# A nanobody's three loops against an archaeal KH domain protein

The starting design was a nanobody (VHH) set against a K Homology domain-containing protein from Archaea. All structures and outcomes here were computed rather than measured, with each effect judged from a predicted interface.

Target sequence: MIKTINMQVMRYINLFAKISKIPPKHCFLYNNTIIFVVPENKVSLAIGENGSNIKKISKILERKIKVVMQPNGVEDAEKFIATIIYPTEMKGVEIDGEHLIINAGSQNKAMLIGRNKVRLEEMKKIIKNYFGKELRIV

Starting nanobody: EVKLVESGGGLVQPGGSLRLSCAASGFRIRYNEMGWYRQTPGKQRDLVADINYRGITNYGDSVKGRFTISRDNTKNTVYLQMNSLKPEDTAVYYCAAKIDALFPETYWGQGTQVTVSS

Computed backbone of the complex, before any changes:
Amino acid sequence: MIKTINMQVMRYINLFAKISKIPPKHCFLYNNTIIFVVPENKVSLAIGENGSNIKKISKILERKIKVVMQPNGVEDAEKFIATIIYPTEMKGVEIDGEHLIINAGSQNKAMLIGRNKVRLEEMKKIIKNYFGKELRIV
Amino acid sequence: EVKLVESGGGLVQPGGSLRLSCAASGFRIRYNEMGWYRQTPGKQRDLVADINYRGITNYGDSVKGRFTISRDNTKNTVYLQMNSLKPEDTAVYYCAAKIDALFPETYWGQGTQVTVSS
């Protein structure tokens, strides 16, 4: 689970905090990228001048990383998801009761589902954890 | 590839108006902060106006009330409506984007010249 603490997640959190001086609120994987979630007012500080902190962390971890802003409820879901999936695009996000619907369009739906549905399952966990919603991609 | 292409600059008389456009590609302006800056020779680029992903705008003091930043997320284009132009507004105007997914680097267009003179 994304919020479940394990040894590797703690390593990522500790390294990020050491280098950026900004402890992340959360850390999880999506599409072979480590996503660090920070408060909105801390994003620039965490990234560092010309991305220096992120470049350093990425080199040490030998992994792609992103810094994303903590969403403030479902109102921020579209931007949150858009930042995570970039450069893959979507047409938008719709909230329908207990469901969060990503409108991918035909070209991008396969990319969002991923081989063996790996990206779909990753995004399902993220959406459930952050917004309490069941993901659908159309 | 991220690209910003400005258009709409030119020569205009004092009191006149111009509308600048910035067509963006390689990212969606909807999710990112966009802005207009201007630069005169020998000076730093000064903020003219910006608009964040929530649609909240901010203006430099010298242009407030005269200039309006807006965006069309469907066309992926940002605009600067410049009214009541003064000779002091003469500058090269640059479109700028801060793209969160790309380690918030600022991306710049090539700039468009605005000249306000008789």

Numbering runs sequentially along each chain and follows no antibody scheme. The binder's CDR1 lay against target E78, K79, A82, Y86 and E89, while CDR2 met target M69, D76 and K79. CDR3 paired a charge with target K79 and covered target Y86, I47 and I54. Each step edited the parent sequence, meaning the best binder up to that point.

## Around target K79 and I47

Step 1 combined Y53W in CDR2 with P104G in CDR3. Y53 had rested on target M69 and K79, and P104 on target I47. For predicted binding, the pair was highly beneficial, and both edits were carried forward. W53 kept the old packing and added a hydrogen bond to target E40. G104 only grazed target I47, but binder E105 gained a salt bridge to target K55. A larger ring and a freer loop may both have contributed.

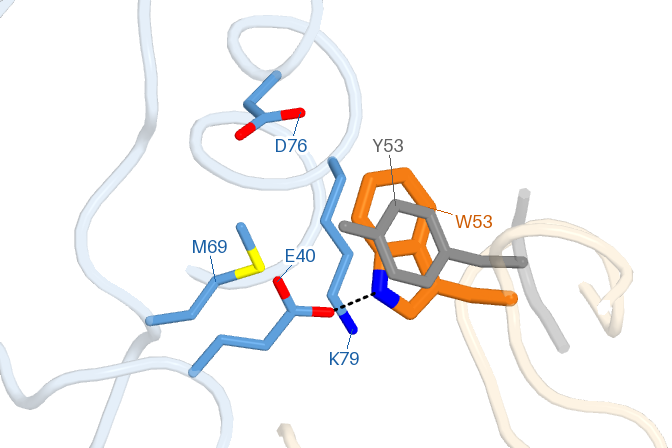
Y53W is shown with the old side chain in gray, the new one in orange, and target E40, M69, D76 and K79 in blue. The close-ups each come from a single predicted structure, whose polar contacts are dashed; the text goes by what most predictions agree on, which may be fewer bonds.

Step 2 made D100V and A101S in CDR3, where D100 had formed a salt bridge with target K79 and A101 had leaned on target Y86. The variant was predicted to bind more weakly than the parent sequence and was dropped. V100 settled against target V43 and I47, while S101 stayed on target Y86 and hydrogen-bonded to the backbone of target T83. These additions apparently did not repay the lost charge pair.

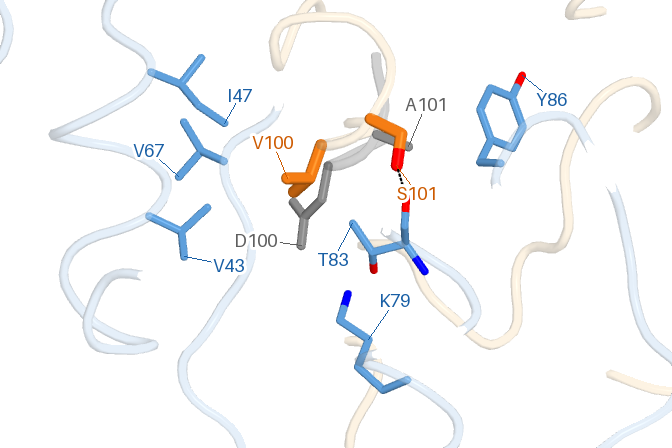
D100V and A101S appear among target V43, I47, K79, T83 and Y86.

Step 3 paired Y31Q in CDR1 with F103V in CDR3. Y31 had packed against target E78, K79 and A82, with a hydrogen bond to E78 and a backbone hydrogen bond to K79. F103 had covered target I54. The change badly hurt predicted binding and was discarded. The variant could not be placed reliably on the target, so contacts offered no explanation, though both edits removed an aromatic ring.

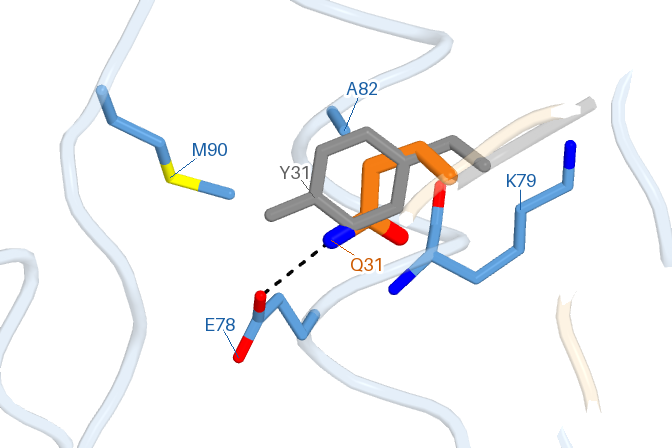
Y31Q is drawn beside target E78, K79, A82 and M90.

Step 4 introduced R28S and D100I, replacing the CDR1 arginine that lay on target E89 and the aspartate paired with target K79. For modelled binding, this was severely detrimental. S28 made no lasting contact, I100 lay against target V43 and I47, and binder G26 lost its backbone hydrogen bond to target Y86. Hydrophobic packing again seemed a poor substitute for the salt bridge, although the CDR1 losses may also have mattered.

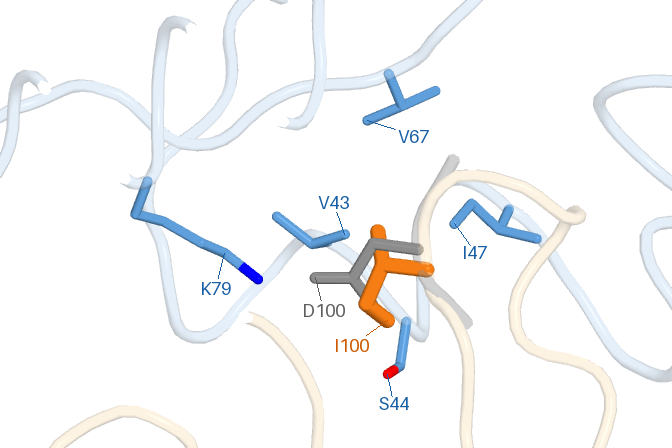
D100I is shown with target V43, I47, V67 and K79.

## CDR1, CDR2 and the target's acidic residues

Step 5 made R30H and W53E. R30 in CDR1 had formed a salt bridge with target E78, and W53 had touched target E40, M69 and K79. The variant came out as a far weaker predicted binder than the parent sequence. No dependable arrangement of the complex emerged. Plausibly, glutamate both gave up the ring's packing and brought negative charge near target E40 and D76.

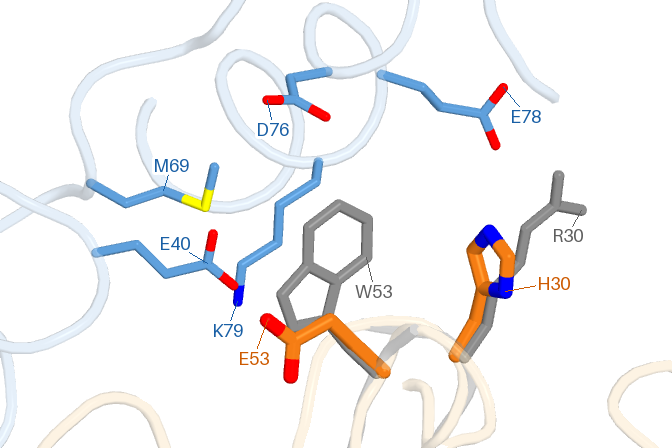
W53E and R30H are laid onto the parent's pose, near target E40, M69, D76, E78 and K79.

Step 6 tried N52T and W53Y in CDR2. N52 had no consistent partner, whereas W53 bonded to target E40 and covered target M69 and K79. The change hurt computed binding. T52 likewise had no partner, and Y53 kept the packing but hydrogen-bonded to target D76 instead. Binder R28 also slipped off target E89. Tryptophan probably fitted this site better, though an indirect effect of T52 remained possible.

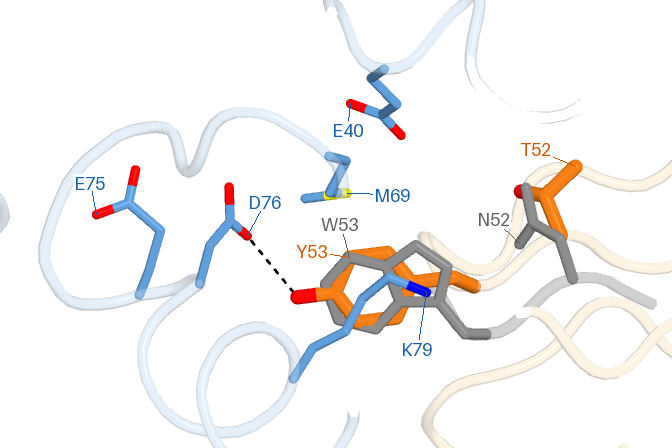
W53Y and N52T are shown with target E40, M69, D76 and K79.

Step 7 brought together R30H and F103V, altering the salt bridge to target E78 and the ring on target I54. For predicted binding, the pair was about neutral, and the parent sequence stayed. H30 only brushed target E78, while V103 packed against target I47 and I54. Unless the two effects cancelled, both edits were tolerable, which pointed to Y31Q and W53E as the likelier causes of the losses in steps 3 and 5.

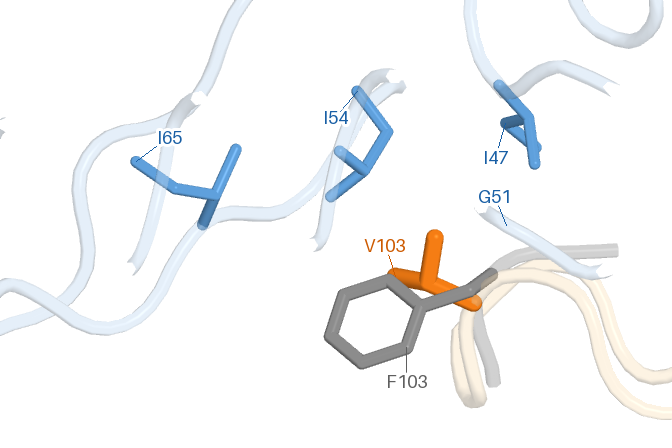
F103V appears beside target I47, G51, I54 and I65.

Step 8 joined F27H to W53Y. F27 in CDR1 had just skimmed target Y86, and W53 had sat among target E40, M69 and K79. The variant was predicted to be much the weaker binder, and its position on the target was uncertain. Since W53Y had accompanied a smaller loss in step 6, F27 may have mattered too, perhaps by supporting the shape of CDR1.

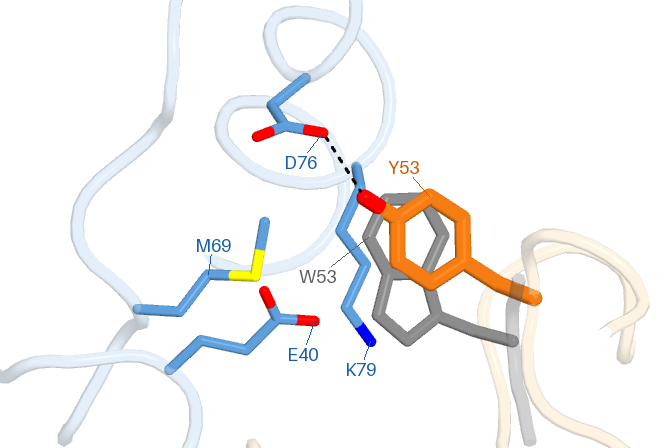
W53Y is drawn against target E40, M69, D76 and K79.

## The edge near target K55

Step 9 made I56S and E105I. I56 in CDR2 had no regular contact with the target, while E105 in CDR3 held the salt bridge to target K55. The change was roughly neutral for modelled binding and was not kept. S56 remained unengaged, and I105 rested on target N50. The salt bridge seemed replaceable, as charge pairs can be when water competes for them.

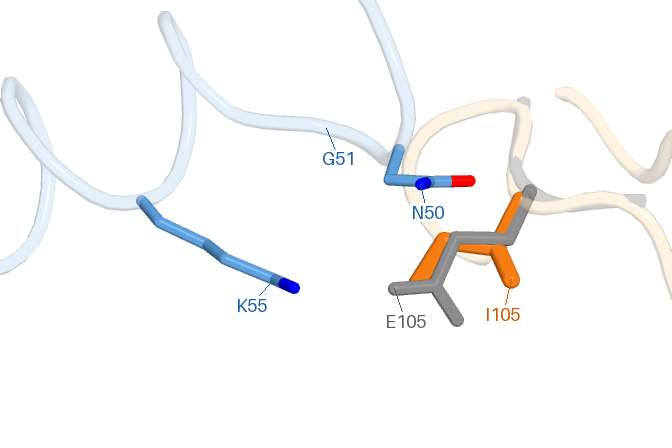
E105I is shown near target N50, G51 and K55.

## The surface from target E78 to Y86

Step 10 combined R54Y with A101M. R54 in CDR2 had formed salt bridges to target E40 and D76, and A101 had sat on target Y86. For computed binding, the pair was very detrimental. The complex had no trustworthy geometry, so either the loss of positive charge beside the target's acids or crowding by methionine could have been responsible.

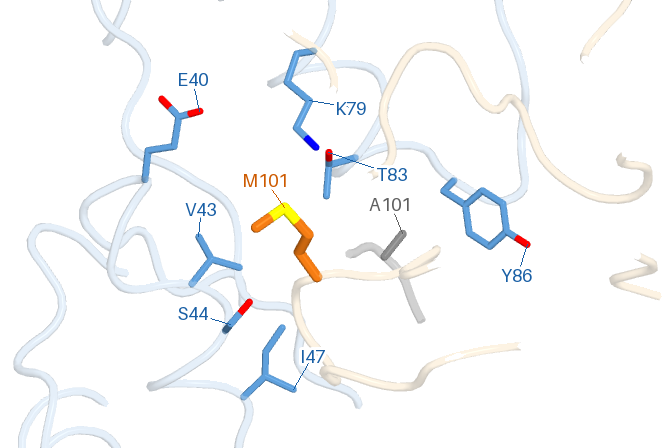
A101M is laid onto the parent's pose among target V43, I47, K79, T83 and Y86.

Step 11 placed F27V and Y31Q in CDR1. F27 had lightly touched target Y86, and Y31 had spanned target E78, K79 and A82. The variant was a far weaker binder in the prediction. Q31 kept the hydrogen bonds but no longer packed against target K79, V27 grazed target E89, and binder I99 reached target Y86. Binder G26, R28 and W53 lost their links to target Y86, E89 and E40, respectively. Such scattered losses suggested that one or both rings had helped seat the loops.

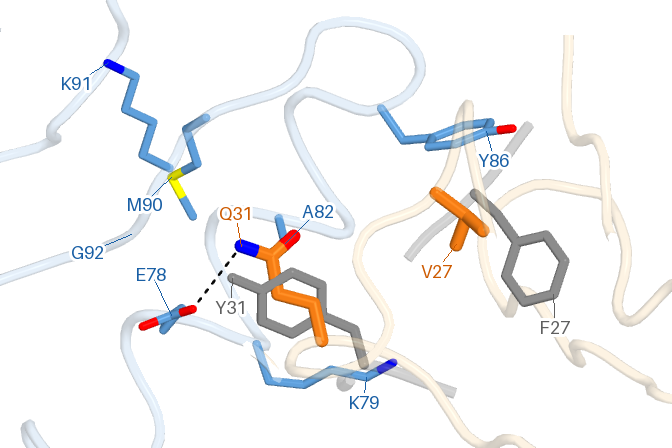
Y31Q and F27V are shown with target E78, K79, A82, Y86 and M90.

Step 12 made Y31R and L102I, replacing the tyrosine over target E78, K79 and A82 and the CDR3 leucine on target Y86. The change greatly hurt predicted binding, leaving no reliable pose to interpret. Arginine might have complemented target E78, but it lacked tyrosine's ring and would also have faced the positive target K79. Isoleucine's different branching could have added to the cost.

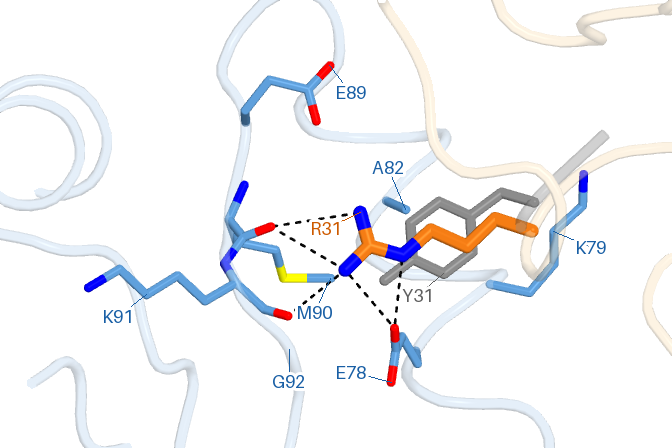
Y31R appears with target E78, K79, A82, E89 and M90.

Step 13 tried R54K and A101Y, at the arginine bridging target E40 and D76 and the alanine against target Y86. For modelled binding, these edits were strongly detrimental. The binder's placement was too uncertain to show why. Lysine kept the charge without arginine's broad hydrogen-bonding head, and tyrosine added considerable bulk, so either was a plausible cause.

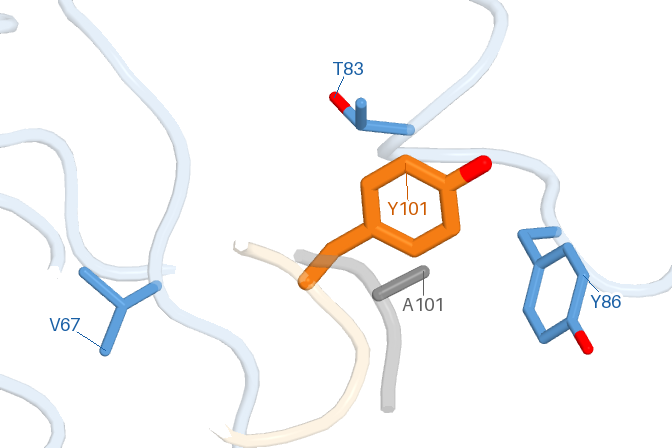
A101Y is drawn beside target V67, T83 and Y86.

Step 14 introduced K98H and A101H in CDR3. K98 had scarcely reached target S44, and A101 had lain on target Y86. The variant was expected to bind far more weakly than the parent sequence. H98 had no stable partner, and H101 pressed against target T83 and Y86. Binder F103 gained a hydrogen bond between its backbone and that of target G51, but binder D100 traded its salt bridge with target K79 for packing against target V43. The larger residue at position 101 may have shifted the loop.

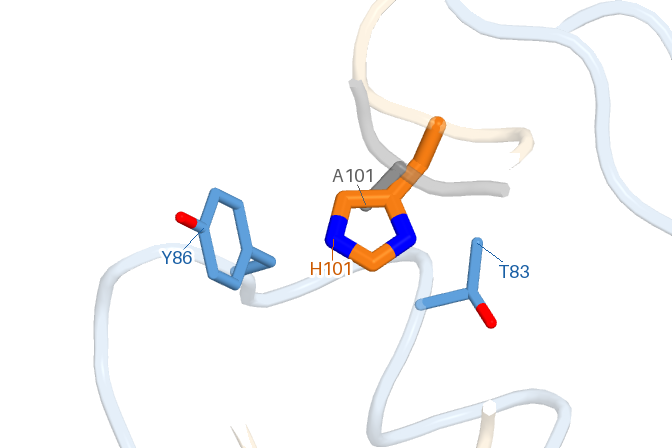
A101H is shown against target T83 and Y86.

## CDR3 near target I47 and I54, and CDR1 near E78

Step 15 paired R30Y with G104A. R30 had been salt-bridged to target E78, and G104 had only brushed target I47. The change hurt predicted binding, so the parent sequence was still the one from step 1. Y30 hardly met target E78, A104 packed against target I47, and binder R28 left target E89. Because step 7 had given up the same salt bridge without evident cost, tyrosine's bulk or the loss of glycine's flexibility seemed the likelier reason.

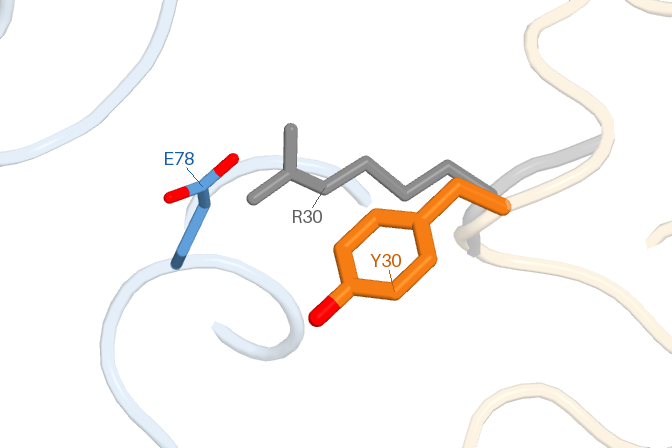
R30Y appears next to target E78.

Step 16 made F103Y and E105I, where F103 had covered target I54 and E105 had paired with target K55. For computed binding, the combination was beneficial, and it became the parent sequence. Y103 stayed on target I54, while I105 only skimmed target N50 and K55. The contacts did not explain the gain. E105I had been part of a neutral pair in step 9, which hinted at the tyrosine without isolating it.

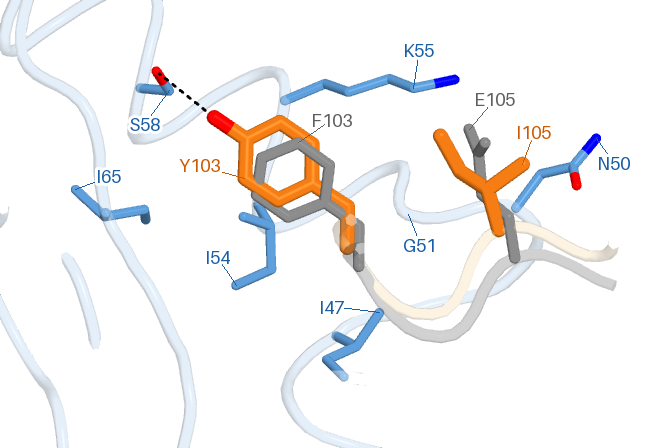
F103Y and E105I are shown among target I47, N50, I54, K55 and I65.

Step 17 combined Y31D with D100K, changing the ring on target E78, K79 and A82 and the acid paired with target K79. The variant was predicted to be far weaker than its parent and was set aside. No convincing pose was found, but repulsion was a reasonable guess: the old arrangement would have put aspartate beside target E78 and lysine beside target K79.

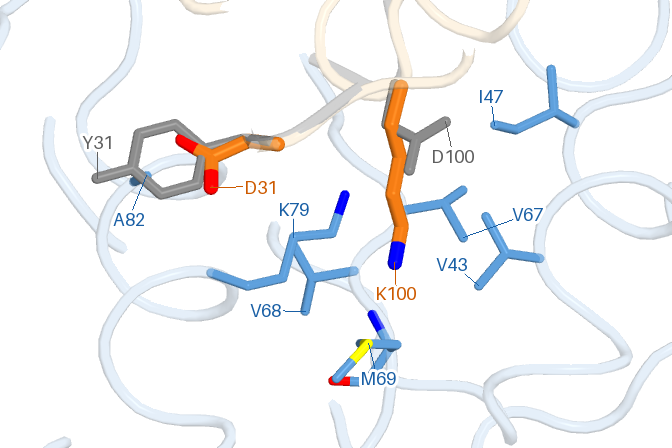
Y31D and D100K are laid onto the parent's pose, with target V43, I47, M69, K79 and A82.

Step 18 made I29V and I105E. I29 in CDR1 had no persistent target contact, and I105 had grazed target N50 and K55. The change helped predicted binding, and both edits were kept. V29 remained unengaged, E105 restored the salt bridge to target K55, and binder Y103 gained packing against target I65. Since glutamate had shown no clear advantage earlier, it may have worked better alongside Y103, or V29 may have helped indirectly.

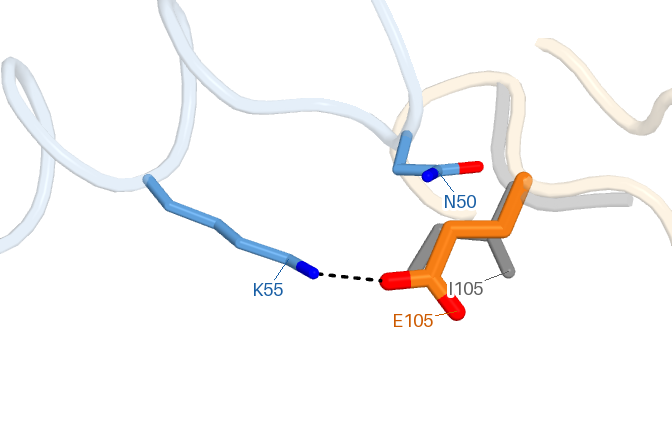
I105E is drawn with target N50 and K55.

## The whole interface

The design from step 18 was the best overall, with a confidently modelled interface and far better predicted binding than the start. It carried I29V, Y53W, F103Y and P104G, with position 105 back at its original glutamate.

Final nanobody: EVKLVESGGGLVQPGGSLRLSCAASGFRVRYNEMGWYRQTPGKQRDLVADINWRGITNYGDSVKGRFTISRDNTKNTVYLQMNSLKPEDTAVYYCAAKIDALYGETYWGQGTQVTVSS

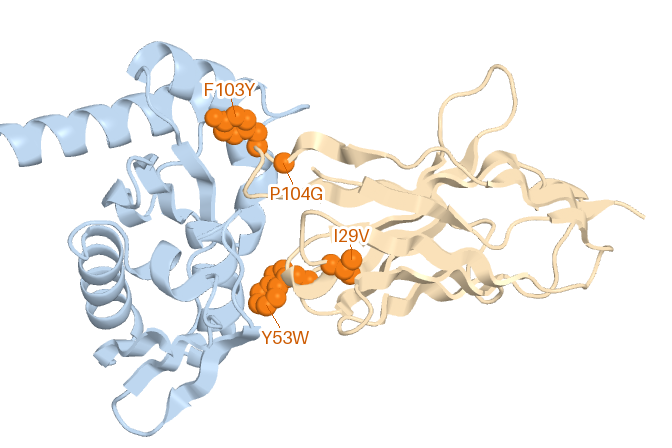
The final complex shows the target in pale blue and the binder in pale orange, with side chains that differ from the start as orange spheres.

Because edits came in pairs, the preferences of single positions remained inferences. The predictions favored aromatic packing around target K79, with binder Y31 extending over target E78 and A82, and binder W53 covering target M69 and bonding to target E40. They also favored complementary charges nearby: binder D100 against target K79, and binder R54 against target E40 and D76.

In CDR3, the favored pattern was a small A101 and a hydrophobic L102 on target Y86, followed by Y103 on target I54, K55 and I65, and a flexible G104. The best designs also retained binder F27 and R28, whereas the salt bridges from binder R30 and E105 appeared less essential. The predictions argued against replacing the rings at binder positions 27, 31 and 53 with smaller or charged side chains, enlarging position 101, or exchanging the charge at position 100 for hydrophobic contact.